Nanobody variants against an AMP-binding enzyme C-terminal domain

Target, an AMP-binding enzyme C-terminal domain-containing protein: MTSRKKDLLIINGRNHDPQTVEWAAAEVPGLRKGNVVAFTRPGRTTEEVVIVAELRGGHAATVARQVRGHIQTKLSLPVAEVLLLVPGELPKTSSGKVRRSRTRQHYLEGTLHGGVLQAK

Starting binder, a nanobody (VHH): QVQLQESGGGLVQPGGSLRLSCAASGRTSNILNMSWFRQAPGKEREFVATANWDGGQLFYADSVQGRFTVSRDNAKNTVYLQMNSLKPEDTAVYYCAILIEYSGGGDERYWGQGTQVTVSS

Structure prediction before any mutation:
């Protein structure tokens, strides 16, 4: 399944399919599969990639570091922040699908705080 | 399909302690976590603490970090909240919640009725 063009992560003129990033991140042990979102935030000089995911198990700081390293290695994509949440805290549709745009909105507004386990 | 029974609330002086319990019964296979939330009058319900069921990680809101301890007894499908160094701002109805994952990947949260905690000033 591919993301629509409007959902692409455009970093330094390169297009990245957020779904490809999300699937790659989910390979890291400890993340709850299907509960990973990738999006961009404004950076000082360029857009920056943020990954938000539900942590099912493992040490939060260790898993966050592994996600960042894995995405850098597999996709040559710097990740500015990995934000790990308690399971169930990602915004979802009534059918259980994760809402990328809504998650980004909450992240930028600072309203994900109730479940944040690890920021960095 | 799932019933939650909270207990342990009450009236306590600032600086005091309370221990809340919440037992789950009914269809409780595939628990992801059990959690505590609270709601003060006129405010939105807010997260307090969670115990992940697989792996046992414990998570806390910043406002309670270092004062509250969540724990679990997987054999009894029970979560506890030890609340120490209580402050008037901790006054709220405390709700237990359980997150159940279904085959097929969906999940659903169930809520208890709540137990009142009042910290007198």
């Amino acid at each position: 399944m591919t993301s629509r063009k409007k959902d692409l992560l455009i970093i330094n003129g390169r297009n990245h399919d957020p779904q490809t990033v999300e699937w790659a991140a989910a390979e890291v042990p400890g993340l709850r599969k299907g509960n990973v979102v990738a999006f961009t935030r404004p950076g000082r000089t360029t857009e920056e990639v943020v990954i938000v995911a539900e942590l099912r198990g493992g040490h939060a700081a260790t898993v966050a570091r592994q996600v960042r390293g894995h995405i850098q290695t597999k996709l040559s994509l710097p990740v500015a922040e990995v934000l790990l949440l308690v399971p169930g805290e990602l915004p979802k549709t009534s059918s259980g699908k994760v809402r990328r745009s809504r998650t980004r909105q909450h992240y930028l507004e600072g309203t994900l705080h109730g479940g944040v386990l690890q920021a960095k | 399909q799932v019933q939650l029974q909270e207990s342990g609330g009450g009236l306590v002086q600032p600086g005091g302690s309370l221990r809340l319990s919440c037992a789950a019964s009914g269809r409780t296979s595939n628990i992801l976590n059990m959690s505590w939330f609270r709601q003060a009058p006129g405010k939105e319900r807010e997260f307090v603490a969670t115990a992940n069921w697989d792996g046992g990680q414990l998570f806390y809101a910043d406002s309670v970090q270092g004062r509250f301890t969540v724990s679990r007894d997987n054999a009894k499908n029970t979560v506890y909240l030890q609340m120490n160094s209580l402050k008037p701002e901790d006054t709220a109805v405390y709700y237990c919640a359980i997150l159940i994952e279904y085959s097929g990947g969906g999940d659903e949260r169930y809520w208890g009725q709540g137990t009142q905690v009042t910290v007198s000033s």

The site consists mostly of target loops. On one side, the target's Arg32 and Arg56 form salt bridges with the binder's Asp54, Glu101 and Asp107. On the other, the target's Val86, Pro87 and Leu117 offer nonpolar surface to the binder's Thr50, Phe59 and Leu99, and the target's Glu89 pairs with the binder's Arg109. Numbering runs sequentially along each chain and follows no antibody scheme. All structures and binding effects here are computed, with none measured. Mutations are always in the binder, and each variant is built on the running best and compared with it.

Variant 1. S103P/R109K leaves predicted binding essentially unchanged. Position 103 in CDR3 makes no lasting contact with the target as either serine or proline. Lys109 keeps the salt bridge that arginine made with the target's Glu89, which suggests that either positive side chain can serve. The binder's framework Phe47 picks up a contact with the target's Gly115, to no evident benefit. The starting design remains the running best.

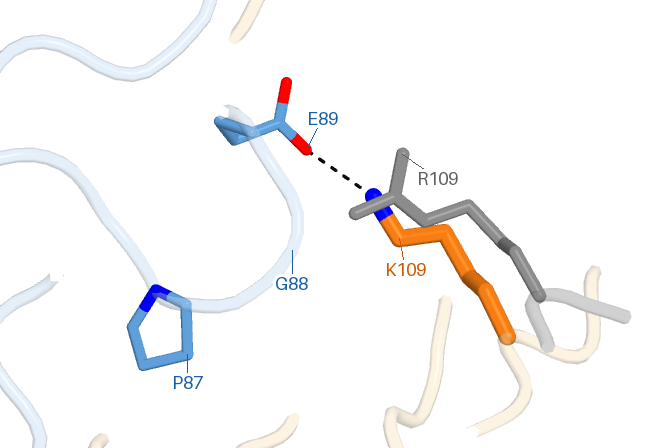
R109K beside the target's Pro87, Gly88 and Glu89, with the old side chain in gray, the new one in orange and target residues in blue. Throughout, dashed lines are the polar contacts of just the one model drawn; the description keeps to bonds found in a majority of the models.

Variant 2. T50L/Q57S is predicted to diminish binding sharply. Both positions are in CDR2, where Thr50 rested against the target's Val86 and Gln57 hydrogen-bonded to the backbone of the target's Gly58. The variant has no reliable docked structure, so its contacts cannot be read. Leucine may be too bulky beside Val86, or serine too short to reach the backbone. Neither mutation is kept.

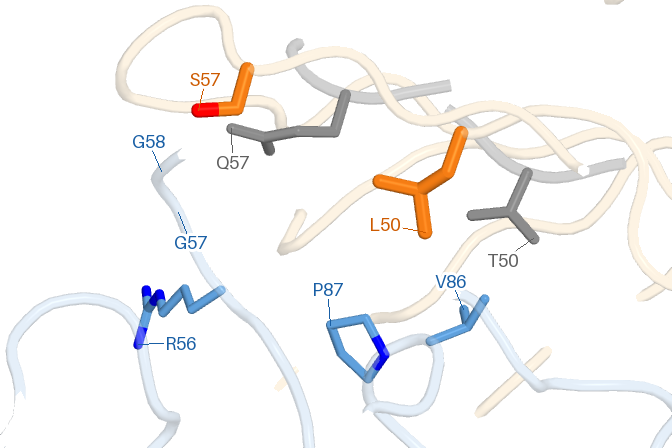
T50L and Q57S near the target's Arg56, Gly57, Gly58, Val86 and Pro87.

Variant 3. T50L/L99N gives a large predicted loss. Leu99 in CDR3 lay against the target's Pro87, and asparagine puts a polar amide where a hydrocarbon met the proline ring. The model again finds no dependable placement. Leu50 is common to this variant and the previous one, which makes it suspect, but either partner mutation could be harmful too. The running best is unchanged.

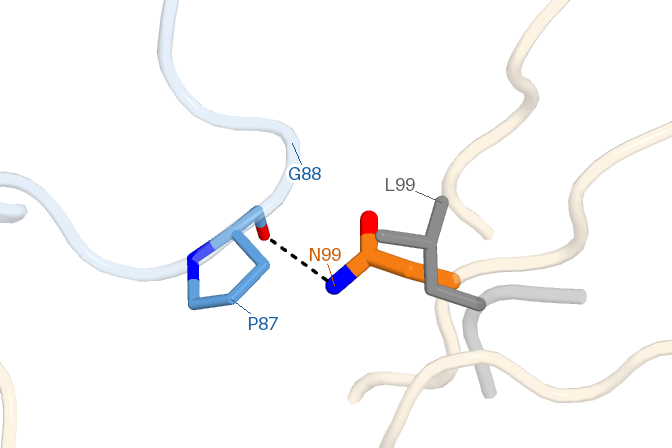
L99N next to the target's Pro87 and Gly88.

Variant 4. With L32V/R109K, the modelled interface improves. Leu32 in CDR1 leaned on the target's Arg32, whereas the shorter Val32 meets Pro87, and Lys109 retains the bridge to Glu89. The nanobody settles into a different position. Its framework residues Phe37 and Phe47 reach the target's Glu89 and Val86, respectively, and its Asn52 adds a hydrogen bond to the Arg56 backbone, while its Phe59 leaves Val86. Since R109K was part of a neutral pair earlier, the smaller residue at 32 is the likelier cause, although it is not tested alone. This variant becomes the running best.

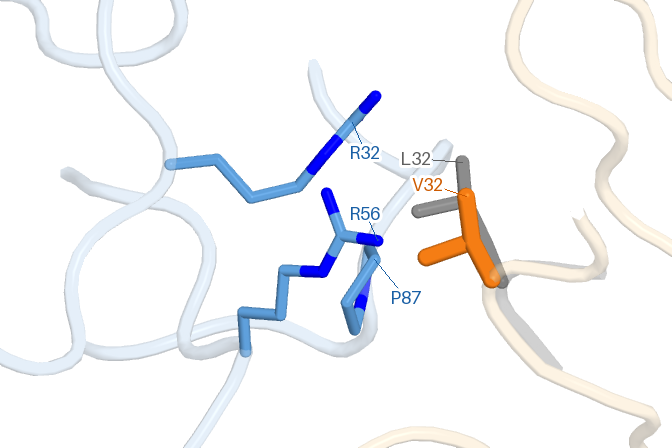
L32V among the target's Arg32, Arg56 and Pro87.

Variant 5. The modelled interface deteriorates badly with S35T/N52T/E101K. Ser35 only grazed the target's Val86, but Asn52 hydrogen-bonded to the backbone at Leu55 and Arg56, and Glu101 bridged both Arg32 and Arg56. No credible complex emerges. A lysine facing two arginines would turn attraction into repulsion, and threonine may not reproduce the bonds of the asparagine amide. The effects cannot be separated, and all three mutations are dropped.

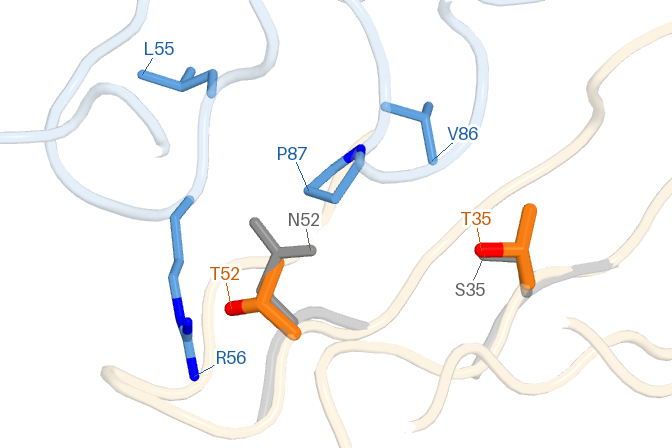
N52T and S35T overlaid on the earlier design's pose, with the target's Leu55, Arg56, Val86 and Pro87.

Variant 6. N33K/D54T/F59L is predicted to diminish binding. Lys33 in CDR1 keeps the hydrogen bond that asparagine made to the target's Pro87 backbone, lies along Val86 and Pro87, and adds a salt bridge to Glu89. Thr54, however, gives up the bridge to Arg56, and Leu59 trades the target's Leu55 and Leu117 for Val86 and Gly115. The binder moves, losing the contacts of its Phe37 with Glu89 and its Phe47 with Val86 and Gly114. These losses apparently outweigh the lysine's new interactions, and the variant is set aside.

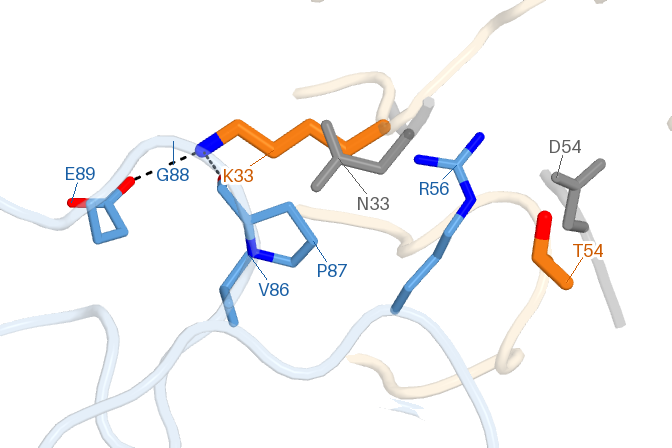
N33K and D54T with the target's Arg56, Val86, Pro87, Gly88 and Glu89.

Variant 7. S35D/D54E/F59H brings a predicted gain. Asp35 in CDR1 sits against the target's Val86 more fully than serine did. The binder's His59 stays on the target's Leu117 and hydrogen-bonds to the Ala60 backbone, something a phenylalanine side chain cannot do. Glu54 only brushes Arg56, without the former salt bridge, but the binder's Val32 and Asn52 now lie against that arginine, and its Phe37 reaches Val86. The hydrogen bonds from the binder's Asn33 to Pro87 and Asn52 to Arg56 disappear. Closer packing and the histidine's bond plausibly compensate, though no single mutation can take the credit. All three enter the running best.

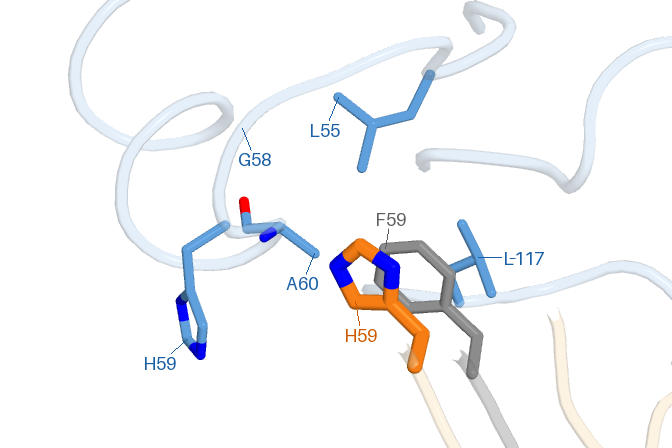
F59H near the target's Leu55, Gly58, His59, Ala60 and Leu117.

Variant 8. E54L/Q57W produces a predicted loss. Leu54 lies against the target's Arg56, and Trp57 leaves the target's Gly58 and His59, where glutamine sat, for Leu55, Pro87 and Leu117. These look like reasonable hydrophobic contacts, but the binder is displaced. Its Val32 loses Arg56, and its Asp35 and Phe37 both lose Val86, although new contacts form at Phe47, Thr50 and position 59. The large indole may be gaining surface at the expense of the existing fit. Variant 7 remains the running best.

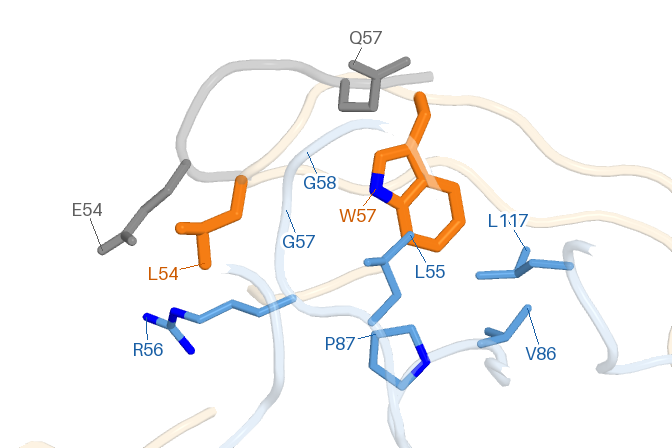
Q57W and E54L with the target's Leu55, Arg56, Gly58, Pro87 and Leu117.

Variant 9. For H59L/L99W, predicted binding falls steeply, and the complex cannot be modelled with confidence. Leucine at 59 has no side-chain group to bond to the target's Ala60 backbone. Leu99 was nestled among the target's Arg32, Pro87 and Gly88, a space that may be too tight for tryptophan. Both mutations are discarded.

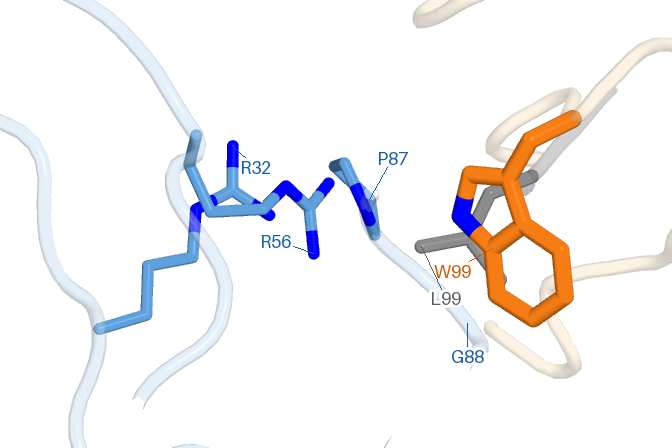
L99W among the target's Arg32, Arg56, Pro87 and Gly88.

Variant 10. E54M/L99F/D107F also gives a large predicted loss. It removes two acids from the side facing the target's arginines: Glu54, marginally in touch with Arg56, and Asp107 in CDR3, which bridged Arg32. It also puts an aromatic ring into the space Leu99 filled beside Pro87. With no trustworthy structure to inspect, lost charge pairing and crowding are both possible explanations. Nothing is carried forward.

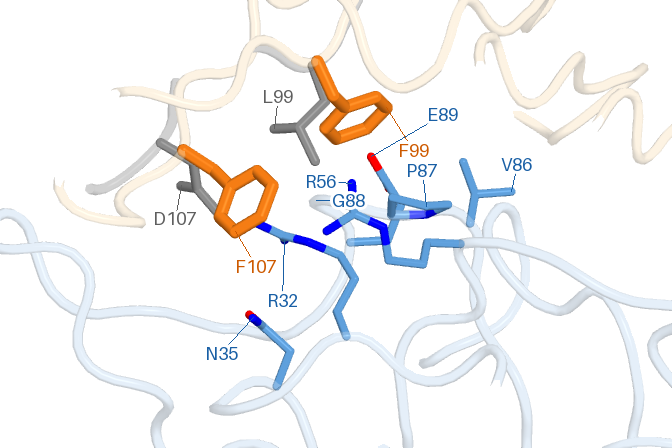
D107F and L99F superimposed on the earlier design's pose, near the target's Arg32, Asn35, Arg56 and Pro87.

Variant 11. N33Q/N52K is predicted to diminish binding greatly. Gln33 touches the target's Pro87 much as asparagine did. Lys52 bonds to the Arg56 backbone, replacing the hydrogen bonds of Asn52 to Leu55 and Gly57, and brings a positive charge alongside the arginine. The binder's Val32 loses both Arg56 and Pro87, its Asp35 loses Val86, and its Asp107 ends up near the target's like-charged Glu54. The longer side chains seem to disturb the seating of CDR1. The running best stands.

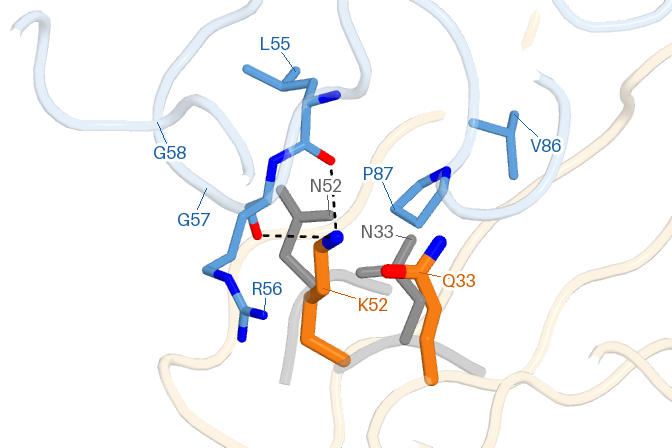
N52K and N33Q beside the target's Leu55, Arg56, Gly57 and Pro87.

Variant 12. N33S/W53V is predicted to boost binding. Ser33 keeps the contact with the target's Pro87, while position 53 in CDR2 has no persistent target contact before or after. The binder's Glu54 now lies against Arg56 and forms a salt bridge with it, and its framework Glu44 reaches the target's His113. The binder's Asn52 loses its hydrogen bond to Leu55, and its Leu99 loses Gly88. The contacts at the mutated positions do not explain the gain, though smaller side chains may let neighbouring residues settle. This variant is the new running best.

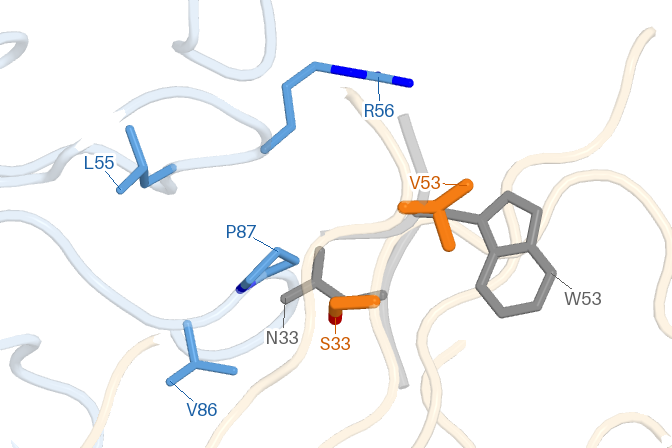
N33S and W53V with the target's Leu55, Arg56, Val86 and Pro87.

Variant 13. A large predicted loss follows V32F/D35L/D107V, and the binder has no well-defined position on the target. Val32 fitted between the target's Arg56 and Pro87, where phenylalanine would need much more room. Leucine changes the shape and polarity of the residue facing Val86, and Val107 cannot replace the salt bridge to Arg32. Any of these could contribute, and none is kept.

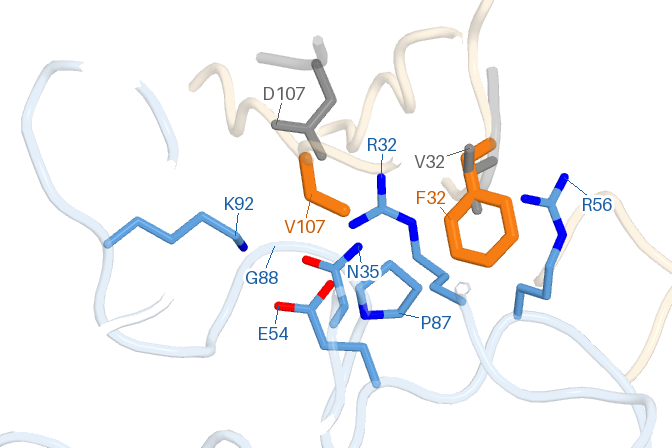
V32F and D107V laid onto the earlier design's pose, near the target's Arg32, Glu54, Arg56 and Pro87.

Variant 14. With N52Q/H59K/E101K, the modelled interface deteriorates severely. Glutamine lengthens the side chain that lay against the target's Arg56 and Gly57, and Lys59 removes the ring that rested on Leu117. Lys101 again reverses the charge facing Arg32 and Arg56. No convincing complex results. The repeat fits a need for an acid at 101, but both variants with this reversal also change position 52. Variant 12 remains the running best.

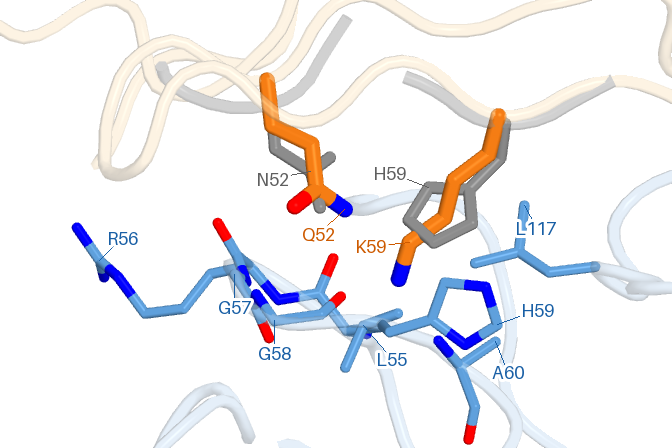
H59K and N52Q overlaid on the earlier design's pose, with the target's Arg56, Gly57, Ala60 and Leu117.

Variant 15. N52T/D107T is predicted to diminish binding by a wide margin. Thr52 still touches the target's Arg56 but no longer Gly57, which the binder's Glu54 contacts instead. Thr107 merely skims Arg32, with the salt bridge gone. The binder's Glu101 also lies less closely against Arg32, and its Gln57 leaves the target's His59. A weaker hold on Arg32 is a plausible cause, though the change at 52 may matter as much. The pair is dropped.

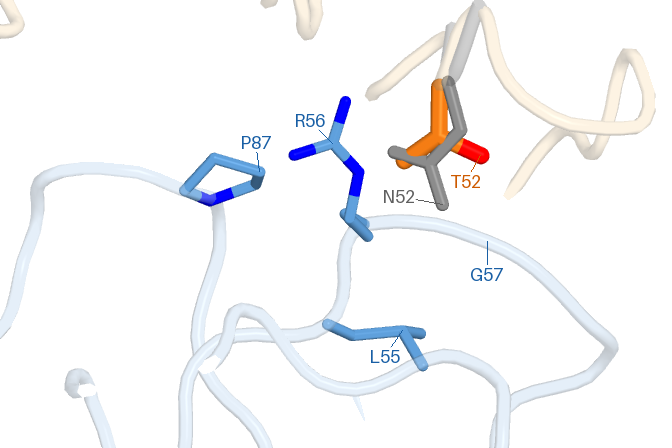
N52T near the target's Leu55, Arg56, Gly57 and Pro87.

Variant 16. L99I/E101I leads to a large predicted loss, with no reliable binding geometry. Isoleucine at 101 cannot form the glutamate's salt bridges to the target's Arg32 and Arg56. At 99 it preserves leucine's size and hydrophobicity but branches nearer the backbone, which may alter the fit against Arg32 and Pro87. The missing charge is the more obvious liability, although it is not isolated. The running best is unchanged.

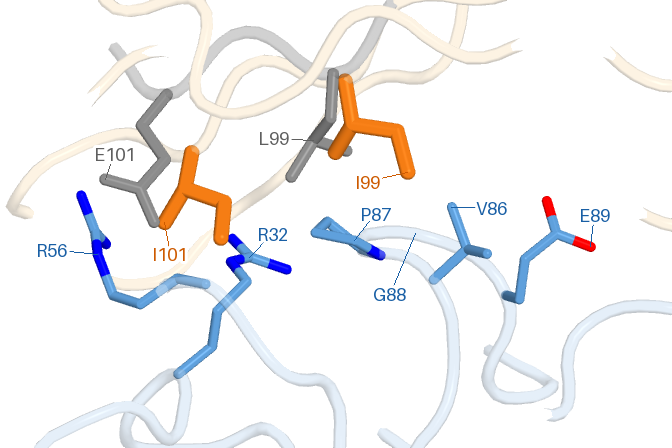
L99I and E101I placed on the earlier design's pose, among the target's Arg32, Arg56, Val86 and Pro87.

Variant 17. Predicted binding drops sharply with S33P/E54R, and the docking becomes uncertain. Arg54 sets a positive charge against the target's Arg56, where glutamate made a salt bridge. Proline, replacing the serine beside the target's Pro87, removes a backbone NH and may distort CDR1. Neither mutation is retained.

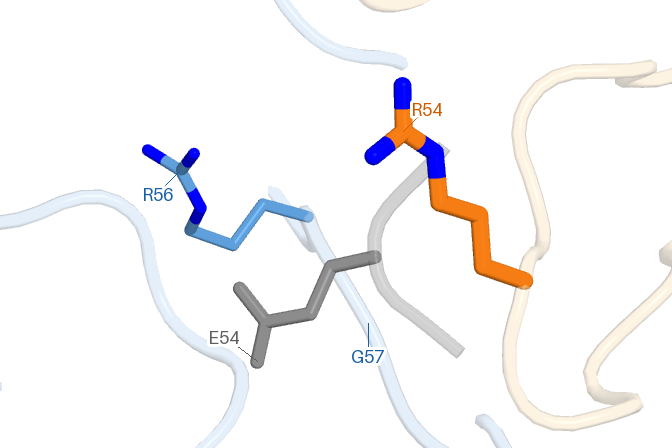
E54R superimposed on the earlier design's pose, beside the target's Arg56 and Gly57.

Variant 18. D35Y/T50D gives a large predicted loss. Tyr35 keeps the contact with the target's Val86 and adds a hydrogen bond to the Pro87 backbone. Asp50 lies against Val86, which threonine only grazed. The binder's Leu99 and Lys109 gain interactions with Gly88, but its Asn52 loses Arg56 and Gly57, and Leu99 loses Arg32. The added contacts seem to come at the cost of the arginine side of the site, and shielding Asp50 from water may carry its own penalty. The variant is discarded.

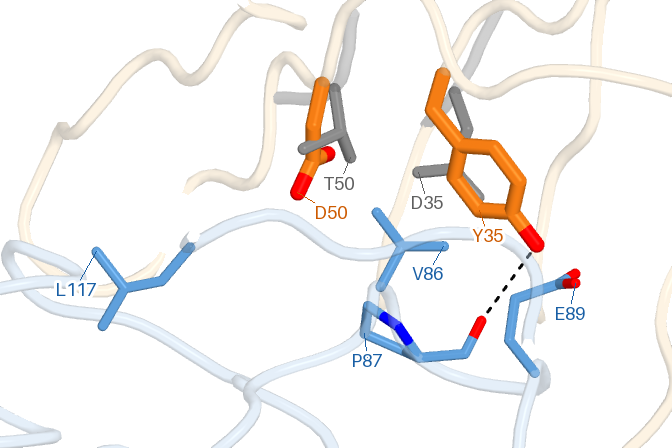
D35Y and T50D with the target's Val86, Pro87, Glu89 and Leu117.

The overall best is variant 12, which carries L32V/N33S/S35D/W53V/D54E/F59H/R109K. Its modelled interface is confident and represents a large predicted gain over the start.

Final binder: QVQLQESGGGLVQPGGSLRLSCAASGRTSNIVSMDWFRQAPGKEREFVATANVEGGQLHYADSVQGRFTVSRDNAKNTVYLQMNSLKPEDTAVYYCAILIEYSGGGDEKYWGQGTQVTVSS

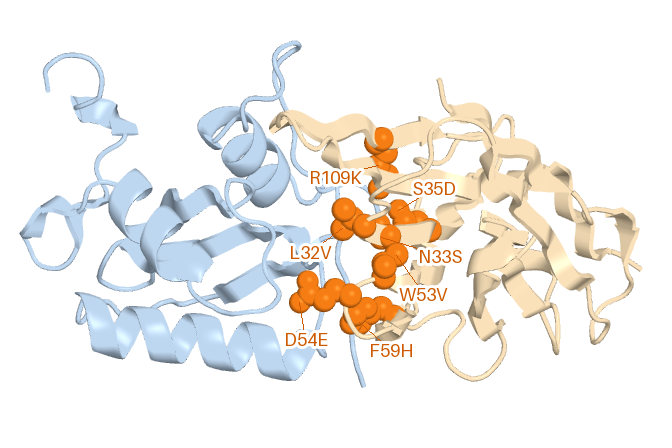
The whole final complex, with the target in pale blue, the binder in pale orange and side chains that differ from the start as orange spheres.

Because every variant combines mutations, preferences at individual positions are inferences. The predictions favor acids facing the target's arginines: Glu101 bridging Arg32 and Arg56, Asp107 on Arg32, and Glu54 on Arg56. Opposite the target's Glu89 they favor positive charge, supplied by lysine or arginine at 109 and by the framework's Arg45.

Around the target's Val86 and Pro87, the predictions favor modest side chains: Val32, Ser33, Asp35, Thr50 and Leu99, supported by the framework's Phe37 and Phe47. Asn52 and Gln57 suit the target loop from Arg56 to His59, and histidine at the binder's position 59 suits Leu117. The framework's Glu44 and Gln65 extend the interface to the target's His113 and Lys120.

The predictions argue against neutralizing or reversing the acids, replacing Asn52 or Leu99, and putting bulky residues at 32, 35, 50 or 57. A new contact is of doubtful value when it unseats existing ones, and the favored designs hold the arginines and the Val86 to Glu89 loop at the same time.